# Substitutions in a nanobody against 4,4'-diaponeurosporenoate glycosyltransferase

The surface this nanobody covers is a largely helical patch, bordered by strands and loops, on bacterial 4,4'-diaponeurosporenoate glycosyltransferase. Every structure here, and every gain or loss in binding, is a computational estimate rather than a measurement.

Target sequence: MSNSTRFDLSVIIPARNEAALIGRTLDAVLASIADLHTFDPHTNVEVFVIDDASSDQTREIVYRYTEHHGVRLLVCKHSKAASARNIGVRVTSGRVLVFVDADTLMAPHTLRAIKQHCDVQGHQAGITRLVSLEGGLRAWAWWTFWEHVRRLPVPRAKAMPALMFCTRDAFEQFGPFDENVRIGEEWPILARVYHAHPHLFIYDRTIPAQTSSRRMELQPWGYARTLLKYVWAILHVSGRIEYTDRLRHTSHHGKEPT

Starting nanobody: QVQLVESGGGLVQPGGSLRLSCAASGFIFSYDIFGWFRQDPGKEREFVAALFERFGYTAYADSVKGRFTISRDNAKNTLYLQMNNPKPEDTAVYYCARRTLVGRGGPNRLEYYWGQGTQVTVSS

Predicted complex (target, then binder):
């Protein structure tokens, strides 16, 4: 019993129809584990992909990683990303939770930095700097704008993570993710940690994560439409956050689905 | 099968420079991670530098950062460690190492392939 493997970090990847990028996302996670192990070879990391009823080749690509690389896969019925993330927390045991979207490539030093934040510096939650995977002036302007917003000393500004982390204890206190919304389900956790313990929240801008902006680039008025969705979510999701220790499974129904 | 052969070790004065080489033979995958480790007698091997070529990323131990540089010549399949401004505490046997990005049995299983080592002595 005393020799059971305990995990230090749990990397949770909600995925739905991400065949184009999930392989690269998993490679980036595995490179970050390799970097971490270069400095601390005894740290145990688990990787769990939660597939939300993908209809493309997402599961087939992930299966290659389960067979040869110990990545774990769970397939769930069609649900929202919040449900997939909450399932990921329930099936993992790491004391530090790392949530990364299936179209987001973490830098190699990411997991080592997160471990240092949580284990050495005592941070309870954090987000990283986001840059466009595709590039371009519009994508650059978009992420530059949100970088400035997320630096504001206001709980509601801690929004739009494609990569976020928290301790399991903080998740138990300020979670779970709100399964009743489609946009901003993770923002209340970040806002609650910042409100309760602003010095234990970290926005580490030295950790870049490359995230896809293709959906905004490919749709008519994509950036403007997404901005309006985020403004609506801020007004109706973040504006109704209750800052209590036990705000779990709340009926937070102010946001209309799109 | 990949083989790693180190060369370039020897005696160097403090503040001088030395370049270690590691010739790799065999097939090299782009996701391989190459590194340099060192070992004092009676101690465990200590990380020095690593190259994640696929990601354009290098990592260094704090004790050598700013003084040592890892690089690779793809045409010669040769890994280098440039040791500038060496100090007496850098005296050790230096090992070239290779690992795959992905280990069998999960992400926590480390599988290193080692060279035979080359002695570096920094005179005091």
């Amino acid at each position: 019993m005393s020799n059971s493997t305990r995990f230090d970090l749990s990397v949770i990847i909600p995925a739905r129809n991400e065949a184009a990028l999930i392989g690269r996302t998993l490679d980036a996670v595995l490179a970050s584990i390799a970097d971490l192990h270069t400095f601390d070879p005894h740290t145990n990391v688990e990787v769990f992909v939660i597939d939300d009823a993908s209809s493309d080749q997402t599961r087939e690509i992930v299966y290659r990683y389960t067979e040869h690389h110990g990545v774990r896969l769970l397939v769930c019925k069609h649900s929202k990303a919040a449900s997939a993330r909450n399932i990921g927390v329930r099936v993992t045991s790491g004391r530090v939770l790392v949530f990364v979207d299936a179209d987001t490539l973490m830098a190699p030093h990411t997991l080592r930095a997160i471990k240092q934040h949580c284990d050495v510096q005592g941070h309870q939650a954090g987000i990283t700097r986001l840059v466009s995977l595709e590039g371009g002036l519009r994508a650059w302007a978009w992420w530059t704008f949100w970088e400035h917003v997320r630096r504001l000393p206001v709980p509601r500004a801690k929004a739009m993570p494609a990569l976020m982390f928290c301790t399991r204890d903080a998740f138990e206190q300020f979670g779970p993710f709100d399964e009743n919304v489609r946009i901003g389900e993770e923002w209340p956790i970040l806002a609650r940690v910042y409100h309760a313990h602003p010095h234990l929240f970290i926005y580490d801008r030295t950790i870049p994560a490359q995230t896809s902006s293709r959906r905004m680039e490919l749709q008519p008025w994509g950036y403007a439409r997404t901005l309006l969705k985020y403004v609506w979510a801020i007004l109706h999701v973040s504006g109704r956050i209750e800052y209590t220790d036990r705000l779990r499974h709340t009926s937070h129904h102010g946001k209309e689905p799109t | 099968q990949v083989q790693l052969v180190e060369s370039g070790g020897g005696l160097v004065q403090p503040g001088g420079s030395l370049r270690l080489s590691c010739a790799a033979s065999g097939f090299i995958f782009s996701y391989d991670i190459f590194g340099w480790f060192r070992q004092d007698p009676g101690k465990e091997r200590e990380f020095v530098a690593a190259l994640f070529e696929r990601f354009g990323y290098t990592a260094y131990a704090d004790s050598v950062k700013g003084r040592f540089t890892i690089s690779r010549d793809n045409a010669k399949n040769t890994l280098y460690l440039q040791m500038n401004n060496p100090k007496p505490e850098d005296t050790a046997v230096y090992y070239c190492a290779r690992r795959t990005l992905v280990g069998r049995g999960g992400p926590n299983r480390l599988e290193y392939y080692w060279g035979q080592g080359t002695q570096v002595t920094v005179s005091s």

Numbering runs sequentially along each chain, without an antibody scheme. Each trial alters the parent, meaning the best nanobody so far.

## Proline 107 to arginine, asparagine 108 to tyrosine

In the nanobody's CDR3 loop, Pro107 lies against target Ile33 and Gly70, while Asn108 contacts Asn44 and hydrogen-bonds to His37 and the Val45 backbone. How does replacing them with arginine and tyrosine affect affinity?

Predicted affinity decreases, so the parent stays. The nanobody shifts, with Arg107 meeting target Thr5 and Tyr108 settling among Leu30, Ile33, Val45, Val47 and His69. Hydrogen bonds to target Asp27 and Asp35 disappear, which may outweigh the new packing.

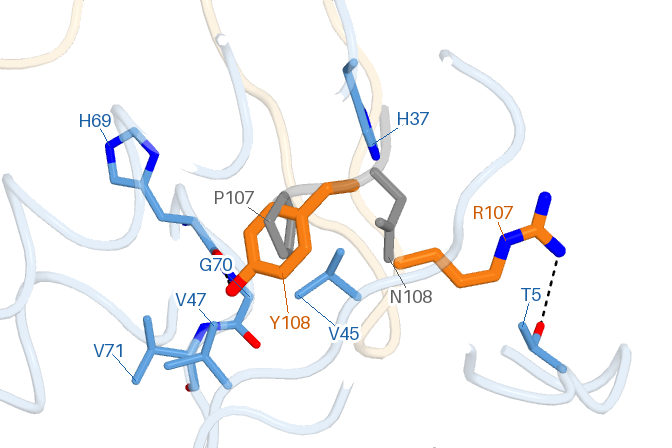
Asparagine 108 to tyrosine and proline 107 to arginine, with old side chains gray, new ones orange, and target Thr5, Val45 and His69 among the blue residues. Here and below, any dashes link polar atoms that lie close in one sampled model; the text goes by what most predictions agree on, which may be fewer bonds.

## Proline 107 to alanine

Besides its packing, Pro107 makes a backbone hydrogen bond to target His37. With alanine here, does the nanobody bind more or less avidly?

Far less avidly, the prediction suggests, and no reliable binding mode emerges. In this parent, the loop may depend on proline's stiffness or fit.

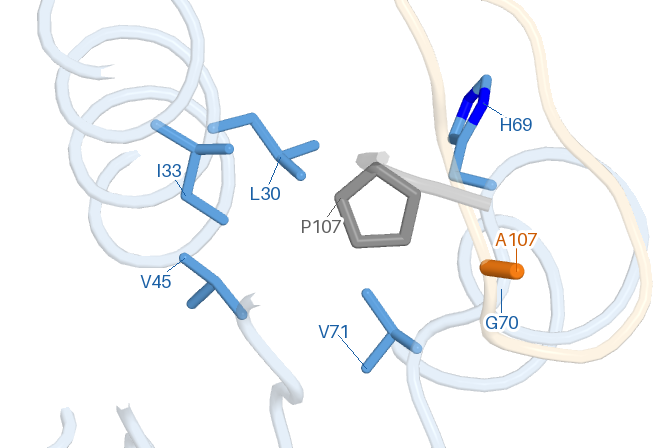
Proline 107 to alanine, overlaid on the parent's pose near target Ile33 and Gly70.

## Tyrosine 57 to proline, leucine 110 to arginine

Tyr57 in CDR2 hydrogen-bonds to target Asp35 and Arg112, and Leu110 in CDR3 rests on His37 and Pro41. Are proline and arginine, respectively, a help or a hindrance?

They are a severe predicted hindrance, leaving the complex uncertain. Proline cannot supply tyrosine's hydrogen bonds, but arginine's added charge could also be responsible.

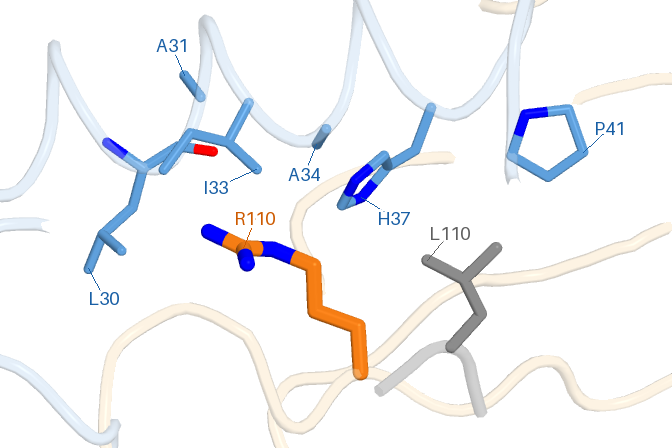
Leucine 110 to arginine, overlaid on the parent's pose near target His37 and Pro41.

## Valine 102 to threonine, asparagine 108 to glutamine

Val102 in CDR3 touches target Leu30 and His69, while Asn108 bonds to His37 and Val45. Should a threonine and glutamine pair be kept or tossed?

Toss it: modelled binding is much worse, with no dependable placement. Threonine brings polarity beside a leucine and glutamine lengthens the amide's reach, so either might spoil the fit.

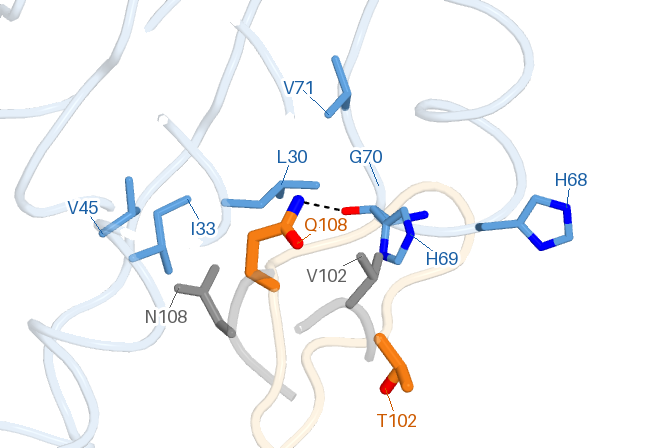
Asparagine 108 to glutamine and valine 102 to threonine, near target Leu30, Val45 and His69.

## Tyrosine 31 to valine, tyrosine 112 to arginine

The nanobody's Tyr31, in CDR1, hydrogen-bonds to target Asp27, and its Tyr112, in CDR3, grazes Thr38. Do valine and arginine in their places improve binding?

No, they bring a large predicted regression and an unresolved pose. Valine cannot make the Asp27 bond, but that alone need not explain the result.

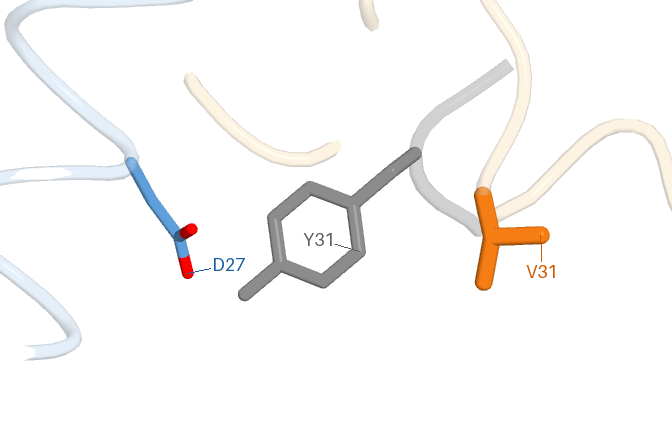
Tyrosine 31 to valine, overlaid on the parent's pose near target Asp27.

## Phenylalanine 52 to tyrosine, leucine 101 to tyrosine

Phe52 in CDR2 covers target Ala31, Ala34 and Asp35, and Leu101 in CDR3 meets Leu30 and Ala31. What does tyrosine at both positions do to affinity?

Computed affinity falls sharply, and the nanobody finds no convincing position. This mostly nonpolar helix face may lack room for extra bulk or buried hydroxyls.

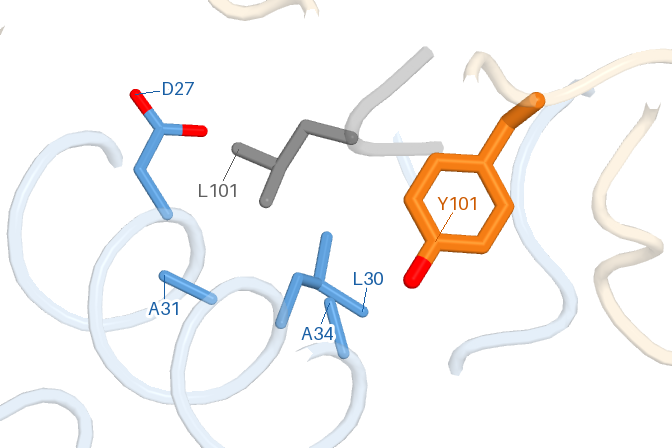
Leucine 101 to tyrosine, overlaid on the parent's pose near target Leu30 and Ala31.

## Alanine 59 to phenylalanine, asparagine 108 to serine

Ala59 in CDR2 sits against target Phe39, and Asn108 reaches His37 and Val45. With phenylalanine and serine, respectively, is binding tighter or looser?

It is expected to be much looser, with no trustworthy pose. The new ring may crowd Phe39, or serine may fall short of asparagine's partners.

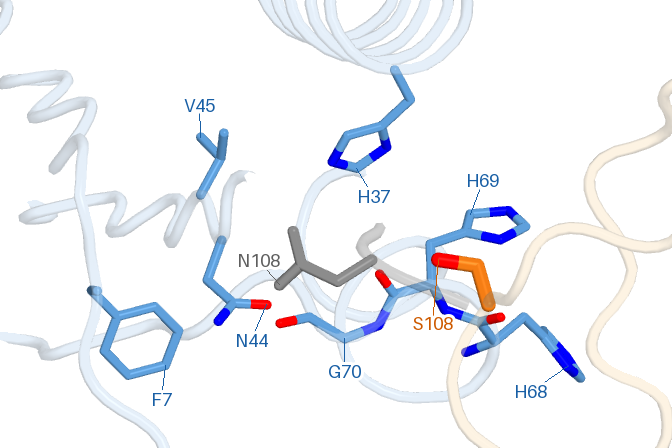
Asparagine 108 to serine, overlaid on the parent's pose near target His37, Asn44 and Val45.

## Tyrosine 31 to isoleucine, asparagine 108 to tyrosine

Tyr31 still bonds to target Asp27, and Asn108 to His37 and Val45. What is the verdict on isoleucine at 31 with tyrosine at 108?

The pair is a predicted help and becomes the parent. The pose shifts, placing Ile31 against target His69. Tyr108 packs among Leu30, Ile33, Val45, Val47 and His69, and hydrogen-bonds to the His69 backbone. Nanobody Arg54 gains a salt bridge to target Asp27, and Arg99 a hydrogen bond to Thr38.

An aromatic ring plausibly suits this hydrophobic patch. However, Tyr108 also appears in the unsuccessful first trial, so its partners seem to matter, and neither substitution earns sole credit.

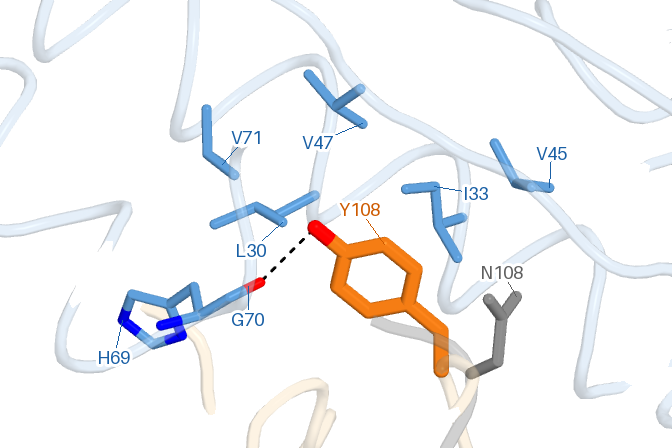
Asparagine 108 to tyrosine, near target Leu30, Ile33, Val45, Val47 and His69.

## Phenylalanine 55 to leucine, leucine 101 to phenylalanine

Phe55 in CDR2 lies over target Asp27, Ala28, Ala31 and Pro108, while Leu101 now meets Leu30, Ile33 and Ala34. Is exchanging these two side chains worth keeping?

No, predicted binding worsens greatly and the placement becomes unreliable. Both sites stay hydrophobic, so shape is the likelier problem.

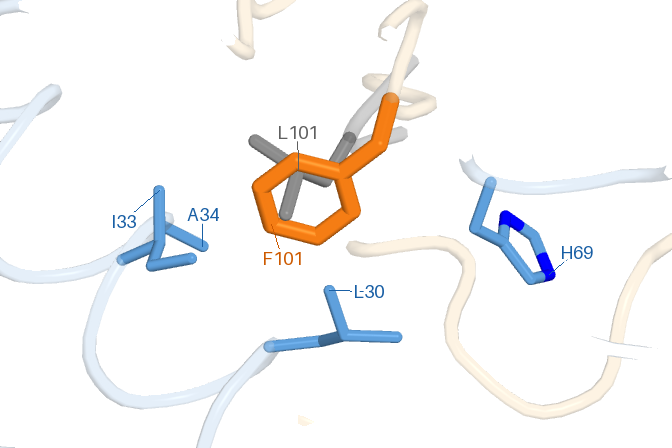
Leucine 101 to phenylalanine, near target Leu30, Ile33 and Ala34.

## Phenylalanine 55 to tryptophan

Phe55 spans the target's surface from Asp27 to Pro108. Is tryptophan an improvement?

Yes, modelled binding improves, and this variant becomes the parent. Trp55 touches the same residues, so its broader ring probably covers the small target alanines, Ala28 and Ala31, more fully.

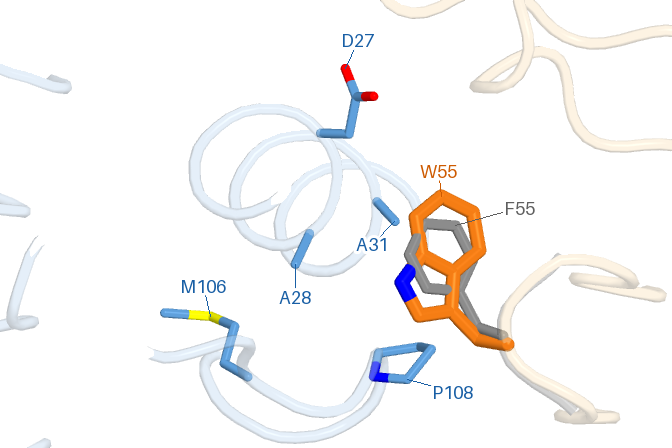
Phenylalanine 55 to tryptophan, near target Asp27, Ala28, Ala31 and Pro108.

## Tyrosine 57 to phenylalanine, glycine 103 to asparagine

Tyr57 bonds to target Asp35 and Arg112 and leans on Pro108 and His109. Gly103 in CDR3 only brushes His69 and Gly70. How does affinity respond to phenylalanine at 57 and asparagine at 103?

Predicted affinity drops steeply, so the parent stays. Phe57 touches target Ala31 and Pro108 without hydrogen bonding, Asn103 meets Gly70, and Trp55 loses Ala28. The missing hydroxyl is a likely cause, though losing glycine's flexibility may contribute.

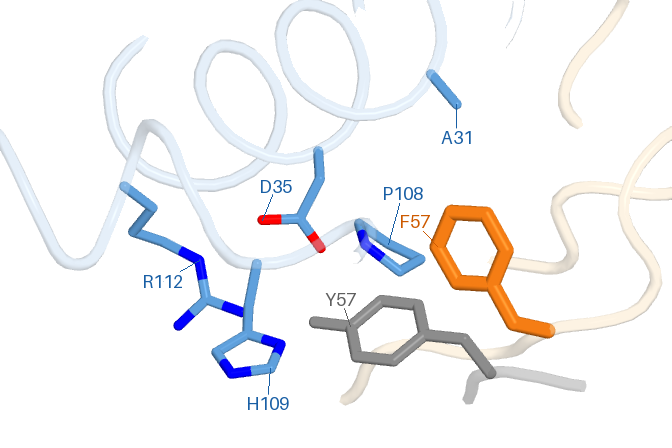
Tyrosine 57 to phenylalanine, near target Asp35, Pro108 and Arg112.

## Tyrosine 57 to phenylalanine, leucine 101 to phenylalanine

Tyr57 engages target Asp35 and Arg112, and Leu101 fits against Leu30, Ile33 and Ala34. Does phenylalanine at both positions make binding more or less avid?

It is computed to be far less avid, with no credible pose. Each substitution has already appeared in a poor pair, which casts suspicion on both without isolating either.

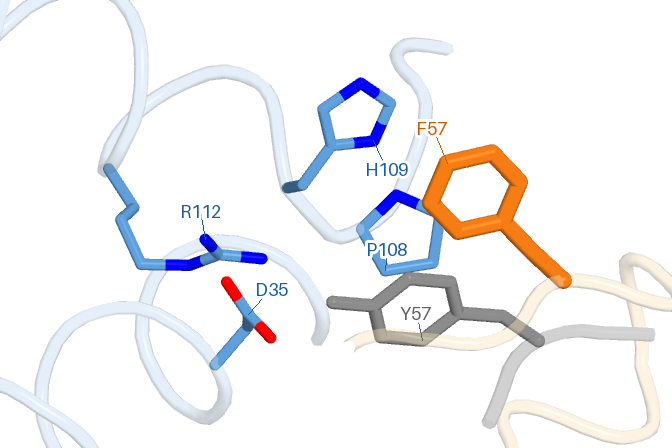
Tyrosine 57 to phenylalanine, near target Asp35, His109 and Arg112.

## Tyrosine 57 to tryptophan

Tyr57 combines ring packing with hydrogen bonds to target Asp35 and Arg112. Does tryptophan alone help or hinder?

It hinders greatly in the prediction. Trp57 still rests on target Pro108 and His109, but the hydrogen bonds vanish. As with the other replacements here, the inference is that tyrosine's well-placed hydroxyl matters.

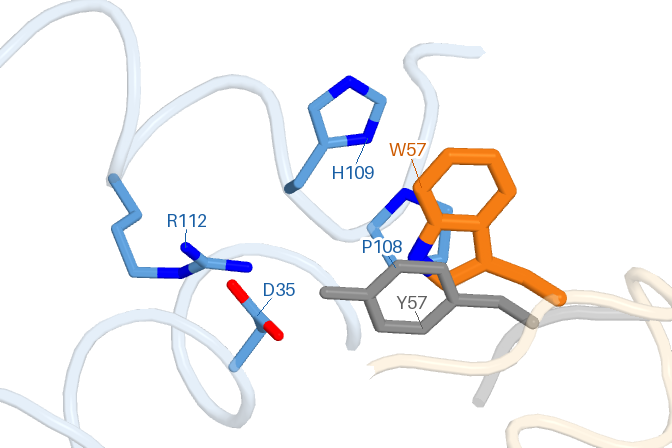
Tyrosine 57 to tryptophan, near target Asp35, Pro108, His109 and Arg112.

## Threonine 100 to aspartate, proline 107 to arginine

Thr100 in CDR3 has no consistent target contact, and Pro107 now only skims target Thr5 and Asn44. Keep or toss aspartate at 100 with arginine at 107?

Keep them, since predicted binding improves. Asp100 hydrogen-bonds to target His68, and Arg107 to Asn44. The nanobody's Ser30 and Leu101 backbone also gain bonds to target His69. Proline may be easier to replace now that it contributes little packing, although Asp100 could account for the gain.

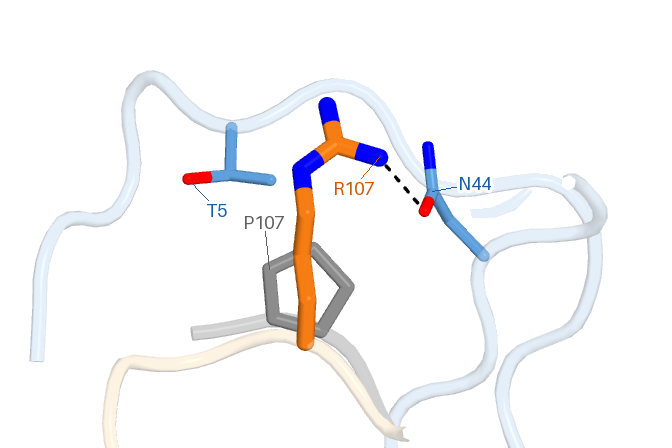
Proline 107 to arginine, near target Thr5 and Asn44.

## What this target wants from a binder

That last variant is the best overall, carrying Ile31, Trp55, Asp100, Arg107 and Tyr108. Its interface is modelled with confidence, and its predicted binding is far better than at the start.

Final nanobody: QVQLVESGGGLVQPGGSLRLSCAASGFIFSIDIFGWFRQDPGKEREFVAALFERWGYTAYADSVKGRFTISRDNAKNTLYLQMNNPKPEDTAVYYCARRDLVGRGGRYRLEYYWGQGTQVTVSS

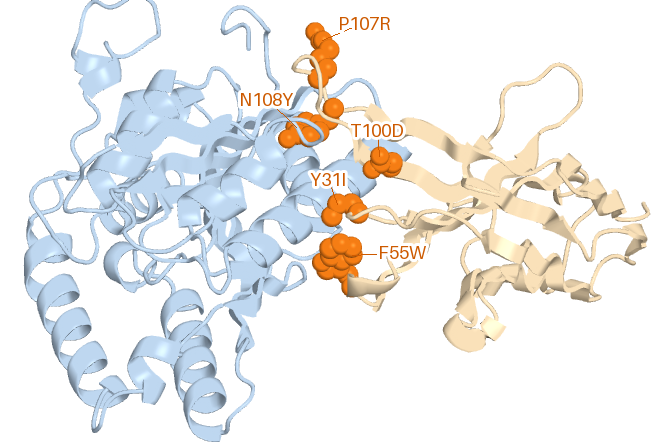
The whole final complex, with the target pale blue, the nanobody pale orange and the substituted side chains as orange spheres.

The predictions favor hydrophobic cover for the target helix: broad tryptophan at nanobody position 55, phenylalanine at 52 and leucine at 101. Tyrosine at 108, introduced with isoleucine at 31, fills the patch around target Ile33, Val45 and Val47.

Around this core, they favor well-placed polar groups, most clearly nanobody Tyr57 against target Asp35 and Arg112. The best design also pairs its Arg54 with target Asp27, Asp100 with His68 and Arg107 with Asn44.

They argue against replacing Tyr57, or swapping Pro107 for alanine while it still packs against the target. Aromatic rings at 101 also look unfavorable, though they appear only in paired substitutions.